Engineer: The target is penicillin-binding protein activator from Acinetobacter.

Target sequence: MINNKKVNYRQTVLGLGLMSMIFTTHADVLVILPETGPLARASSSIKLGISTAYQATGAKTVLKFVNTDQKSMNAILKQHVNKQTQMIIGPLARQDVEEVIKLAPKVPVLALNEVAIQHPHVLQFSLSKKR

Starting binder: PTFEESAREAVSRYLAATKGSGLTAAERTMDARRILKRTAEEHGVAGTLYALKVIVKILFEVLETLEEEEEEAAAANN

Here is the predicted structure of the unmutated complex.
């Protein structure tokens, strides 16, 4: 009856395994877009496109949408980026892209606008190529 | 070939070439993103919502592939 009485190596191993699975089984993608203002319409189209692409892949990742209108990029990254966050999509406004780059994010970022400053983790992809 | 076909092939080739290379999942995701942007530029679709949808779809597939590789590596070690 007393198989775990000496040293609980089995409990310790299970604990480590569970923590590892927790860290790796919740892959999050954070989408940061405005909901109001002059970019709201473009943002709505982008959100629909991302949701459609996500559904089409059958991905197991967790997709989180965060409104950029209410907080600085610093506040958004501090509140929403964690060890499960595998990628960030956005932001859309050029000023916000500059702010994210200056924050030197450790996760890959697909920024949805192009600015003059660069960071190796931030790939800039403009949706407005010409007028 | 279409943009999507070219993009998927280029990314698949990159992932196959880098499997077991010691590159991290984050590094491989960053490189896949660069390949996708370059391919969109080469096909003249950069800046379109179409290209963004294809890029996002392929990046989700990349993340899934990298998770499967981690699971395979974990199983092979134990």
């Amino acid at each position: 009856m007393i198989n775990n009485k000496k040293v609980n190596y089995r409990q310790t191993v299970l604990g480590l395994g569970l923590m590892s699975m927790i860290f790796t089984t919740h892959a999050d993608v954070l989408v940061i877009l405005p909901e109001t203002g002059p970019l709201a319409r473009a943002s709505s189209s982008i959100k629909l496109g991302i949701s459609t692409a996500y559904q089409a892949t059958g991905a197991k990742t967790v997709l989180k949408f965060v409104n950029t209108d209410q907080k600085s990029m610093n506040a958004i990254l501090k509140q929403h980026v964690n060890k499960q966050t595998q990628m960030i999509i956005g932001p859309l406004a050029r000023q916000d892209v500059e702010e994210v780059i200056k924050l030197a994010p450790k996760v890959p970022v697909l920024a949805l606008n192009e600015v003059a400053i660069q960071h190796p983790h931030v790939l800039q992809f403009s949706l407005s190529k010409k007028r | 070939p279409t943009f999507e076909e070219s993009a998927r092939e280029a990314v698949s080739r990159y992932l196959a070439a880098t499997k077991g290379s010691g590159l991290t999942a984050a590094e491989r995701t960053m490189d896949a993103r660069r390949i996708l942007k370059r391919t969109a530029e080469e096909h003249g679709v950069a800046g379109t919502l179409y290209a963004l949808k294809v890029i996002v779809k392929i990046l989700f597939e990349v993340l899934e592939t990298l998770e499967e590789e981690e699971e395979e590596a974990a199983a092979a070690n134990n």

Analyst: Every structure and binding effect here is a computer prediction, not a measurement.

Engineer: What do V56Y and K57N do in the binder's third helix?

Analyst: They give a poorer predicted binder than the start. One adds aromatic bulk and the other removes a positive charge, but neither design has a reliable placement on the target, so contacts offer no explanation.

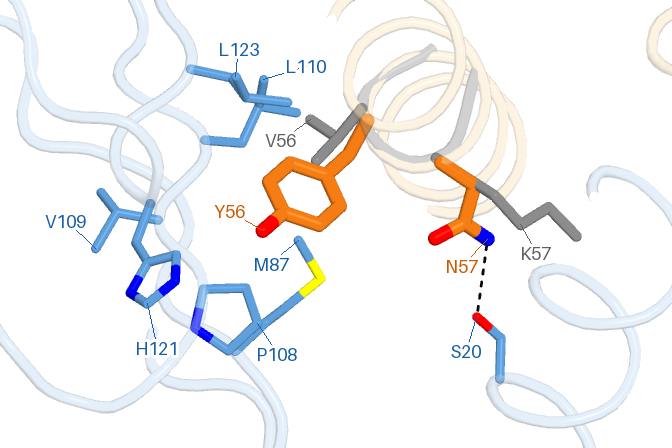
V56Y and K57N near target Met87, Pro108 and Leu123, with the old binder overlaid on the new pose, old side chains gray, new ones orange and target residues blue. Only one of the repeated predictions is pictured each time, with dashes for its possible hydrogen bonds; the discussion ignores those that don't recur across predictions.

Engineer: What about L52K with L59Y, in the same helix?

Analyst: The pair is predicted to be harmful. Two leucines give way to a charged chain and an aromatic ring, and the binding position stays uncertain.

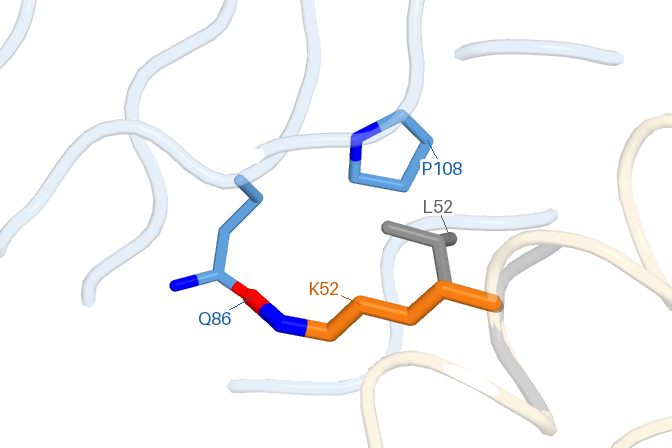
L52K near target Gln86 and Pro108, with the old binder overlaid on the new pose.

Engineer: And M30L in the second helix, with F60R in the third?

Analyst: The calculation disfavors them. Arginine puts a charge in place of a hydrophobic ring, but without a trustworthy pose I can't assign blame.

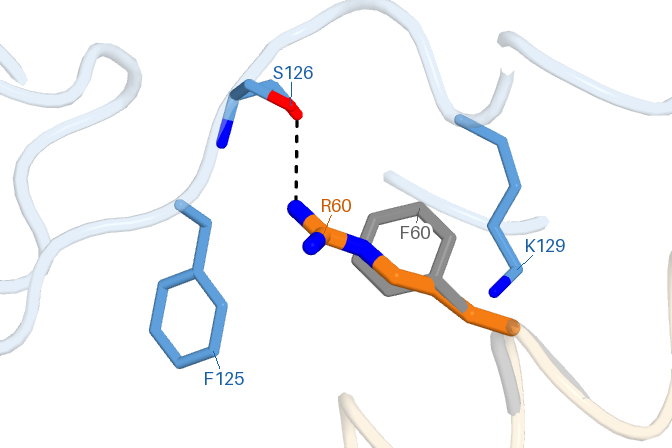
F60R near target Phe125, Ser126 and Lys129, with the old binder overlaid on the new pose.

Engineer: Suppose the ring stays, with F60Y alongside L52A?

Analyst: That is also a poorer predicted binder. Tyrosine adds a hydroxyl and alanine removes most of a hydrophobic side chain, and the binder still finds no definite site.

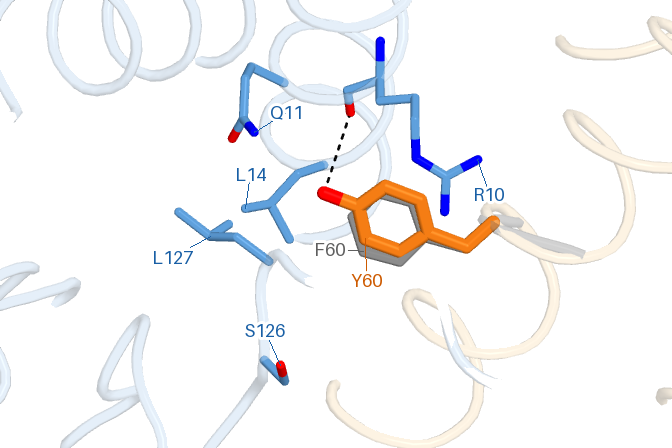
F60Y near target Arg10, Gln11 and Leu14, with the old binder overlaid on the new pose.

Engineer: How do V56W and E61V fare?

Analyst: They are predicted to be harmful, so the start remains the running best. The third helix becomes more hydrophobic without gaining a dependable pose.

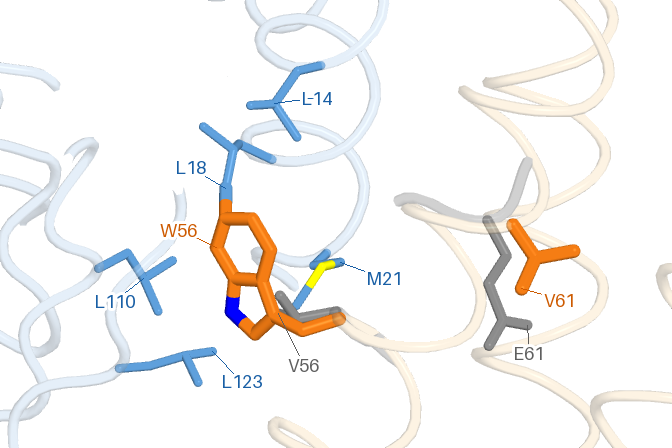
V56W and E61V near target Leu14, Leu18 and Leu110, with the old binder overlaid on the new pose.

Engineer: What happens with K53E and E64Q, also in that helix?

Analyst: The modelled interface improves greatly, and both changes enter the running best. The binder now has a credible pose, with its Glu53 against target Gly49 and its Gln64 just brushing target Lys60. Reversing the charge at 53 may suit this lysine-rich target, but no salt bridge from Glu53 supports that, and neither change can take sole credit.

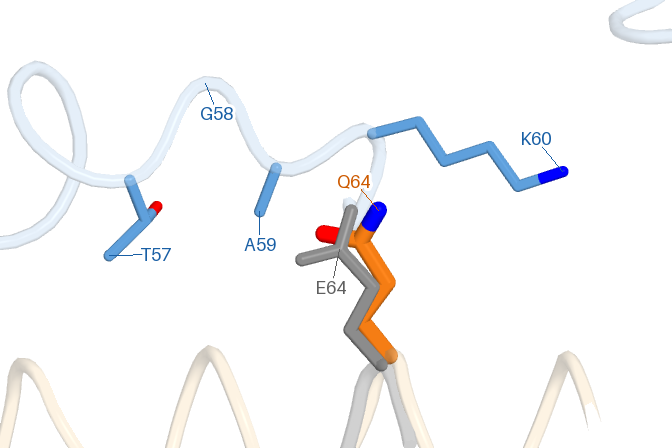
E64Q near target Thr57, Ala59 and Lys60.

Engineer: From there, what do K57I and F60L do?

Analyst: They make a much poorer predicted binder. In the running best, binder Lys57 lies against target Ala53 and Thr57, while binder Phe60 nestles among target Val29, Ala53, Tyr54, Thr57 and Leu63. With the changes, the pose becomes unreliable. Leucine may be unable to fill the ring's largely hydrophobic site, though losing the lysine could also matter.

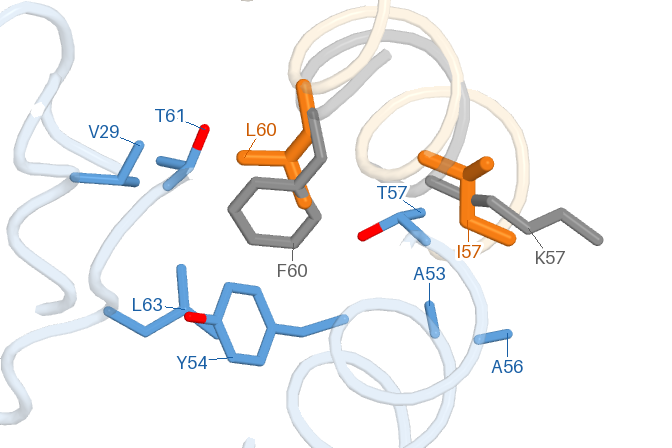
F60L and K57I near target Val29, Ala53, Tyr54 and Thr57.

Engineer: What about T48Q, in the loop before the third helix, with E53L?

Analyst: The calculation strongly disfavors them. Binder Gln48 grazes target Phe125 and Leu127 as the threonine does, and binder Leu53 still meets target Gly49. The contacts don't explain the drop, though the lost negative charge might.

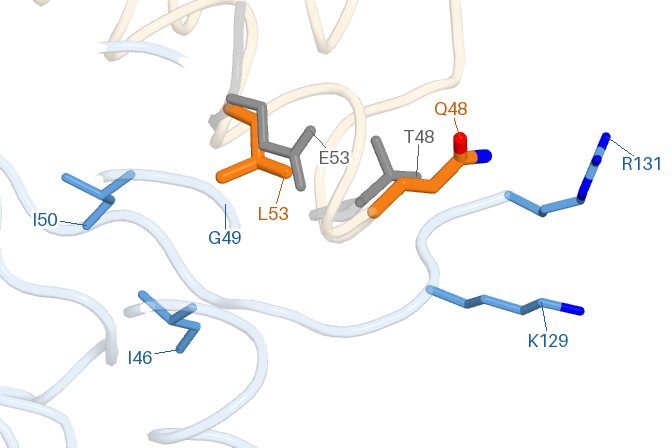
E53L and T48Q near target Ile46, Gly49 and Lys129.

Engineer: And M30L again, now with the loop change A46S?

Analyst: The modelled interface deteriorates sharply. Binder Leu30 keeps the methionine's partners, target Pro108 and His121, and neither alanine nor serine at 46 holds a lasting contact. The cause is unclear.

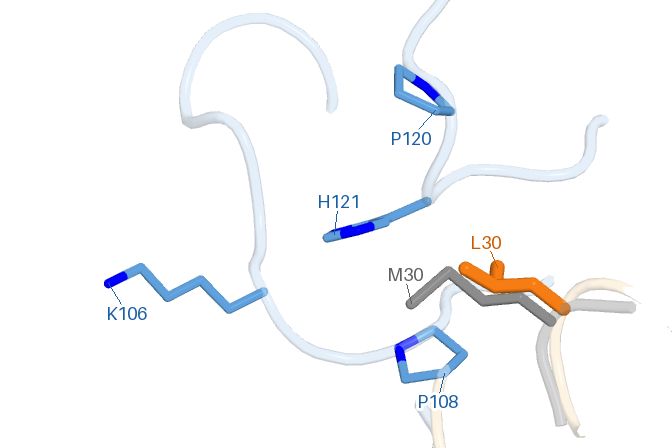
M30L near target Pro108, Pro120 and His121.

Engineer: How does the third helix take A51E and L63E?

Analyst: They are predicted to be very harmful. Before the changes, binder Ala51 lightly touches target Phe125 and binder Leu63 rests on target Gln86. Afterward, the placement is uncertain. Burying carboxylates where nonpolar groups sit is plausibly costly.

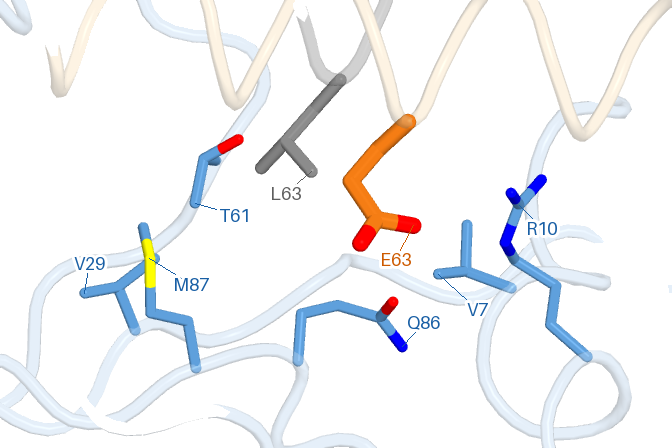
L63E near target Val29, Gln86 and Met87.

Engineer: What about M30Q together with F60M?

Analyst: This is a far poorer predicted binder. Binder Gln30 loses target Pro108 and only skims Pro120 and His121, while binder Thr29 also leaves Pro108. Binder Met60 keeps target Val29, Tyr54 and Leu63 and gains Thr61, but loses Ala53 and Thr57. Both helices seem less well seated, and a flexible chain may be a poor substitute for the flat ring.

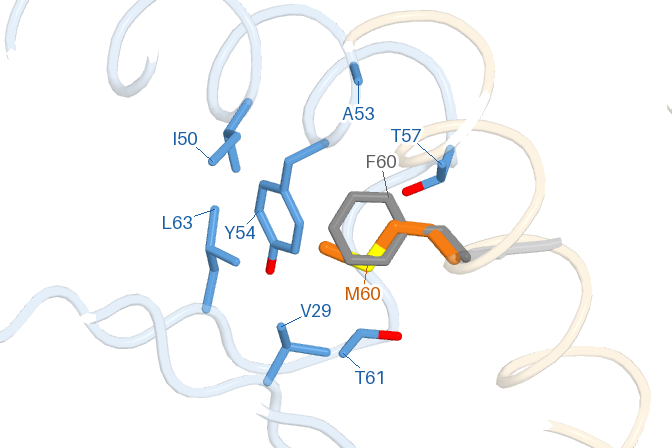
F60M near target Val29, Tyr54, Thr61 and Leu63.

Engineer: And two isoleucines in the third helix, L59I and E61I?

Analyst: The calculation disfavors them heavily. Binder Ile59 retains target Met87, and binder Ile61 sits more firmly on target Thr57 than the glutamate does. However, binder Arg33 loses its hydrogen bond to the backbone of target His121, and binder Lys57 loses target Ala53. Branching close to the backbone may shift the helix, so that a local gain costs contacts elsewhere.

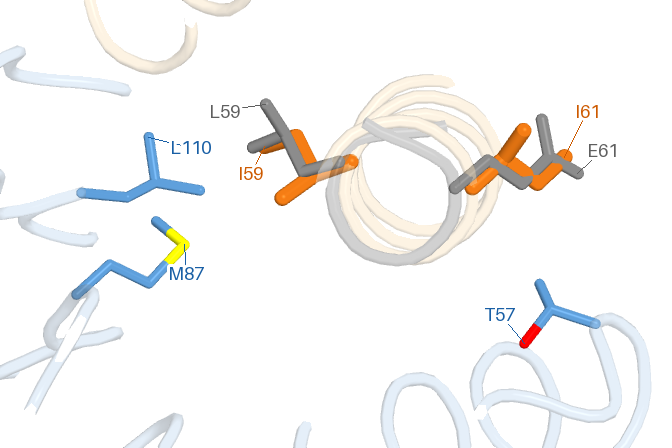
L59I and E61I near target Thr57, Met87 and Leu110.

Engineer: What does A51E do when paired with E53Q?

Analyst: The modelled interface deteriorates badly. Binder Glu51 presses on target Phe125, while binder Gln53 has only glancing contact with target Gly49 and Ala53. Binder Lys37 loses its hydrogen bond to the backbone of target Gln124, and binder Leu49 and Lys57 lose target Ile46 and Ala53, respectively. Crowding at 51 or the missing charge at 53 could be responsible.

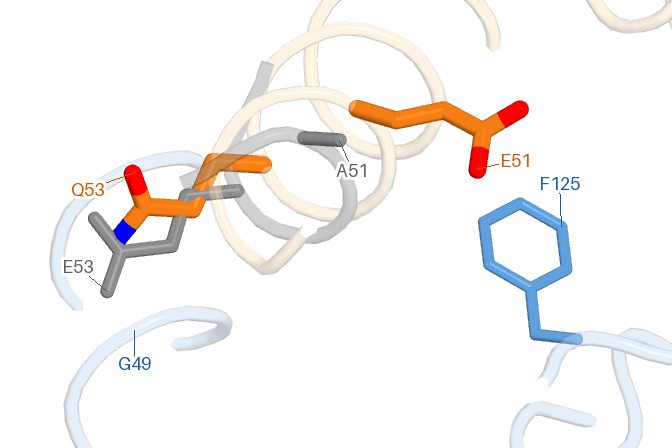
E53Q and A51E near target Gly49 and Phe125.

Engineer: How about R34M in the second helix and E71Y late in the third?

Analyst: The result is a much poorer predicted binder. Binder Met34 brushes target Leu123 just as the arginine does, and position 71 has no consistent contact either way. Both changes remove charges, but the contacts give no reason for the loss.

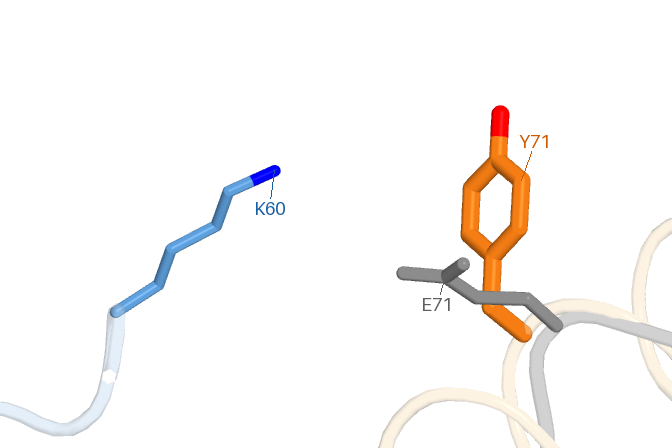
E71Y near target Lys60.

Engineer: And T29V in the second helix, with F60K?

Analyst: They are predicted to be severely harmful. Binder Thr29 rests on target Pro108 in the running best, but the changed binder has no reliable pose. Valine is close to threonine in shape, so I suspect the lysine, which brings a charge to Phe60's hydrophobic site.

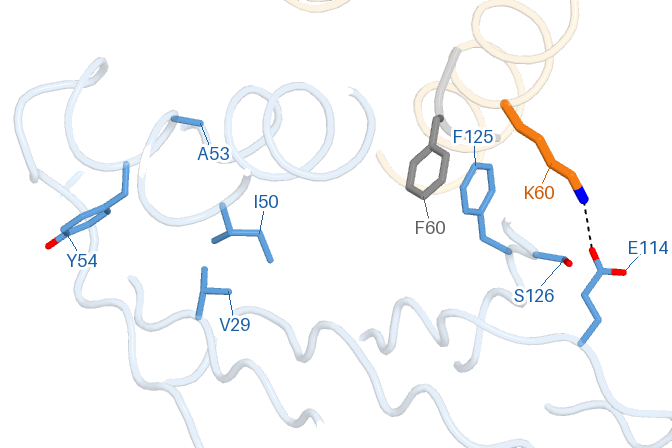
F60K near target Val29, Ile50, Ala53 and Tyr54.

Engineer: What comes of R33M in the second helix, with V45I in the loop?

Analyst: The calculation strongly favors them, and both join the running best. Binder Arg33 lies on target Pro108 and Leu123 and hydrogen-bonds to the backbones of Val109 and His121. Met33 gives up those bonds but keeps Pro108 and Leu123 and adds nonpolar contact with Met87, Val109 and Leu110. Binder Met30 also gains target Val122 and Leu123.

This hydrophobic strand surface probably prefers an uncharged side chain. Position 45 makes no steady contact before or after, though an indirect contribution remains possible.

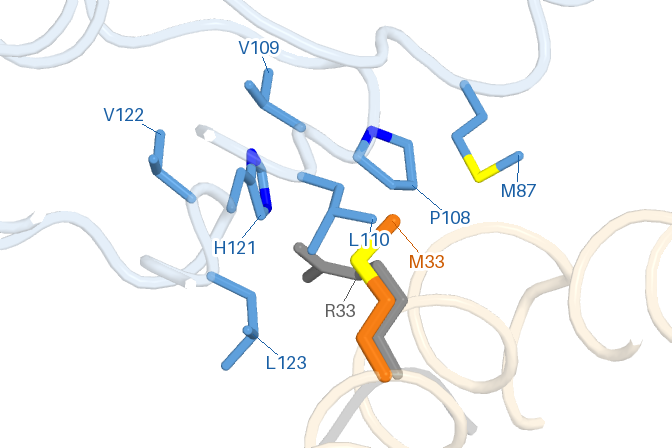
R33M near target Met87, Pro108, Val109, Leu110 and Leu123.

Engineer: On that design, what do A26M and M30S do in the second helix?

Analyst: Together they are predicted to be harmless, with no clear gain, so the running best stays. Binder Met26 extends beyond the alanine's partner, target Pro108, to Lys106, Val107 and His121. Binder Ser30 drops target Pro108, Val122 and Leu123, but stays against His121 and hydrogen-bonds to it. The gains and losses may cancel.

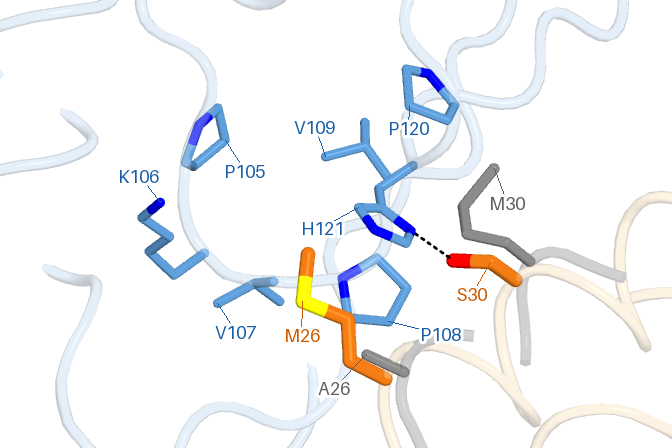
M30S and A26M near target Lys106, Val107, Pro108 and His121.

Engineer: And M33L with Q64W?

Analyst: The modelled interface is about as good as before, and neither change is kept. Binder Leu33 holds target Leu110 and Leu123 but loses Met87, Pro108 and Val109, and binder Gly47 loses its backbone hydrogen bond with target Ser128. Binder Trp64 lies against target Lys60, where the glutamine by now has no stable contact, which may compensate.

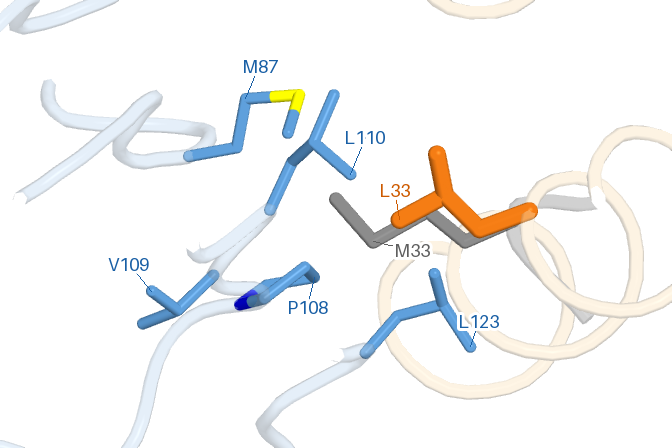
M33L near target Met87, Pro108, Leu110 and Leu123.

Engineer: Which design is best overall?

Analyst: The one carrying R33M, V45I, K53E and E64Q. It is a far better predicted binder than the start and has a confidently modelled interface.

Final binder: PTFEESAREAVSRYLAATKGSGLTAAERTMDAMRILKRTAEEHGIAGTLYALEVIVKILFEVLQTLEEEEEEAAAANN

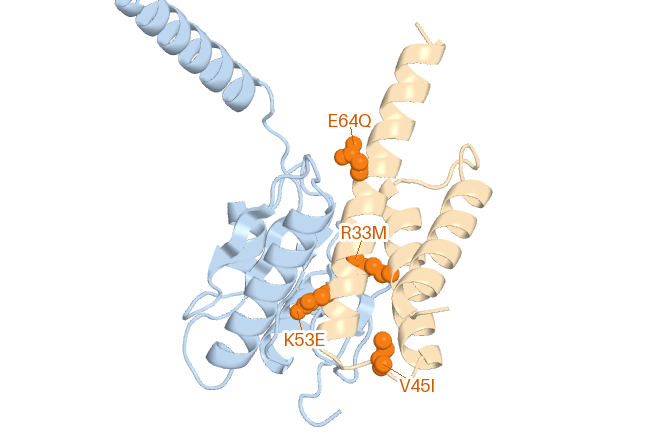
The final complex, with the target pale blue, the binder pale orange and side chains that differ from the start as orange spheres.

Engineer: What does this target want from a binder?

Analyst: The predictions favor a broad hydrophobic face across two helices. On the binder's third helix, that means Phe60 against target Val29, Ala53, Tyr54 and Leu63, and aliphatic chains at 49, 52, 55, 56, 59 and 63. These cover target Ile46, Ile50, Met87, Ile89 and Phe125. On the second helix, they favor methionine, or perhaps leucine, at 33 over target Leu110 and Leu123, with position 26 or 30 covering target Pro108 and His121.

Polar contacts complete the modelled interface. Binder Lys37 forms a salt bridge with target Glu114, and binder Arg34, Lys37 and Gly47 hydrogen-bond to the backbones of target Pro120, Gln124 and Ser128, respectively. The predictions also favor keeping binder Glu53. They argue against replacing Phe60, putting glutamate at 51 or 63, and adding hydrophobic residues indiscriminately. Because the changes come in pairs, each single-position preference is an inference.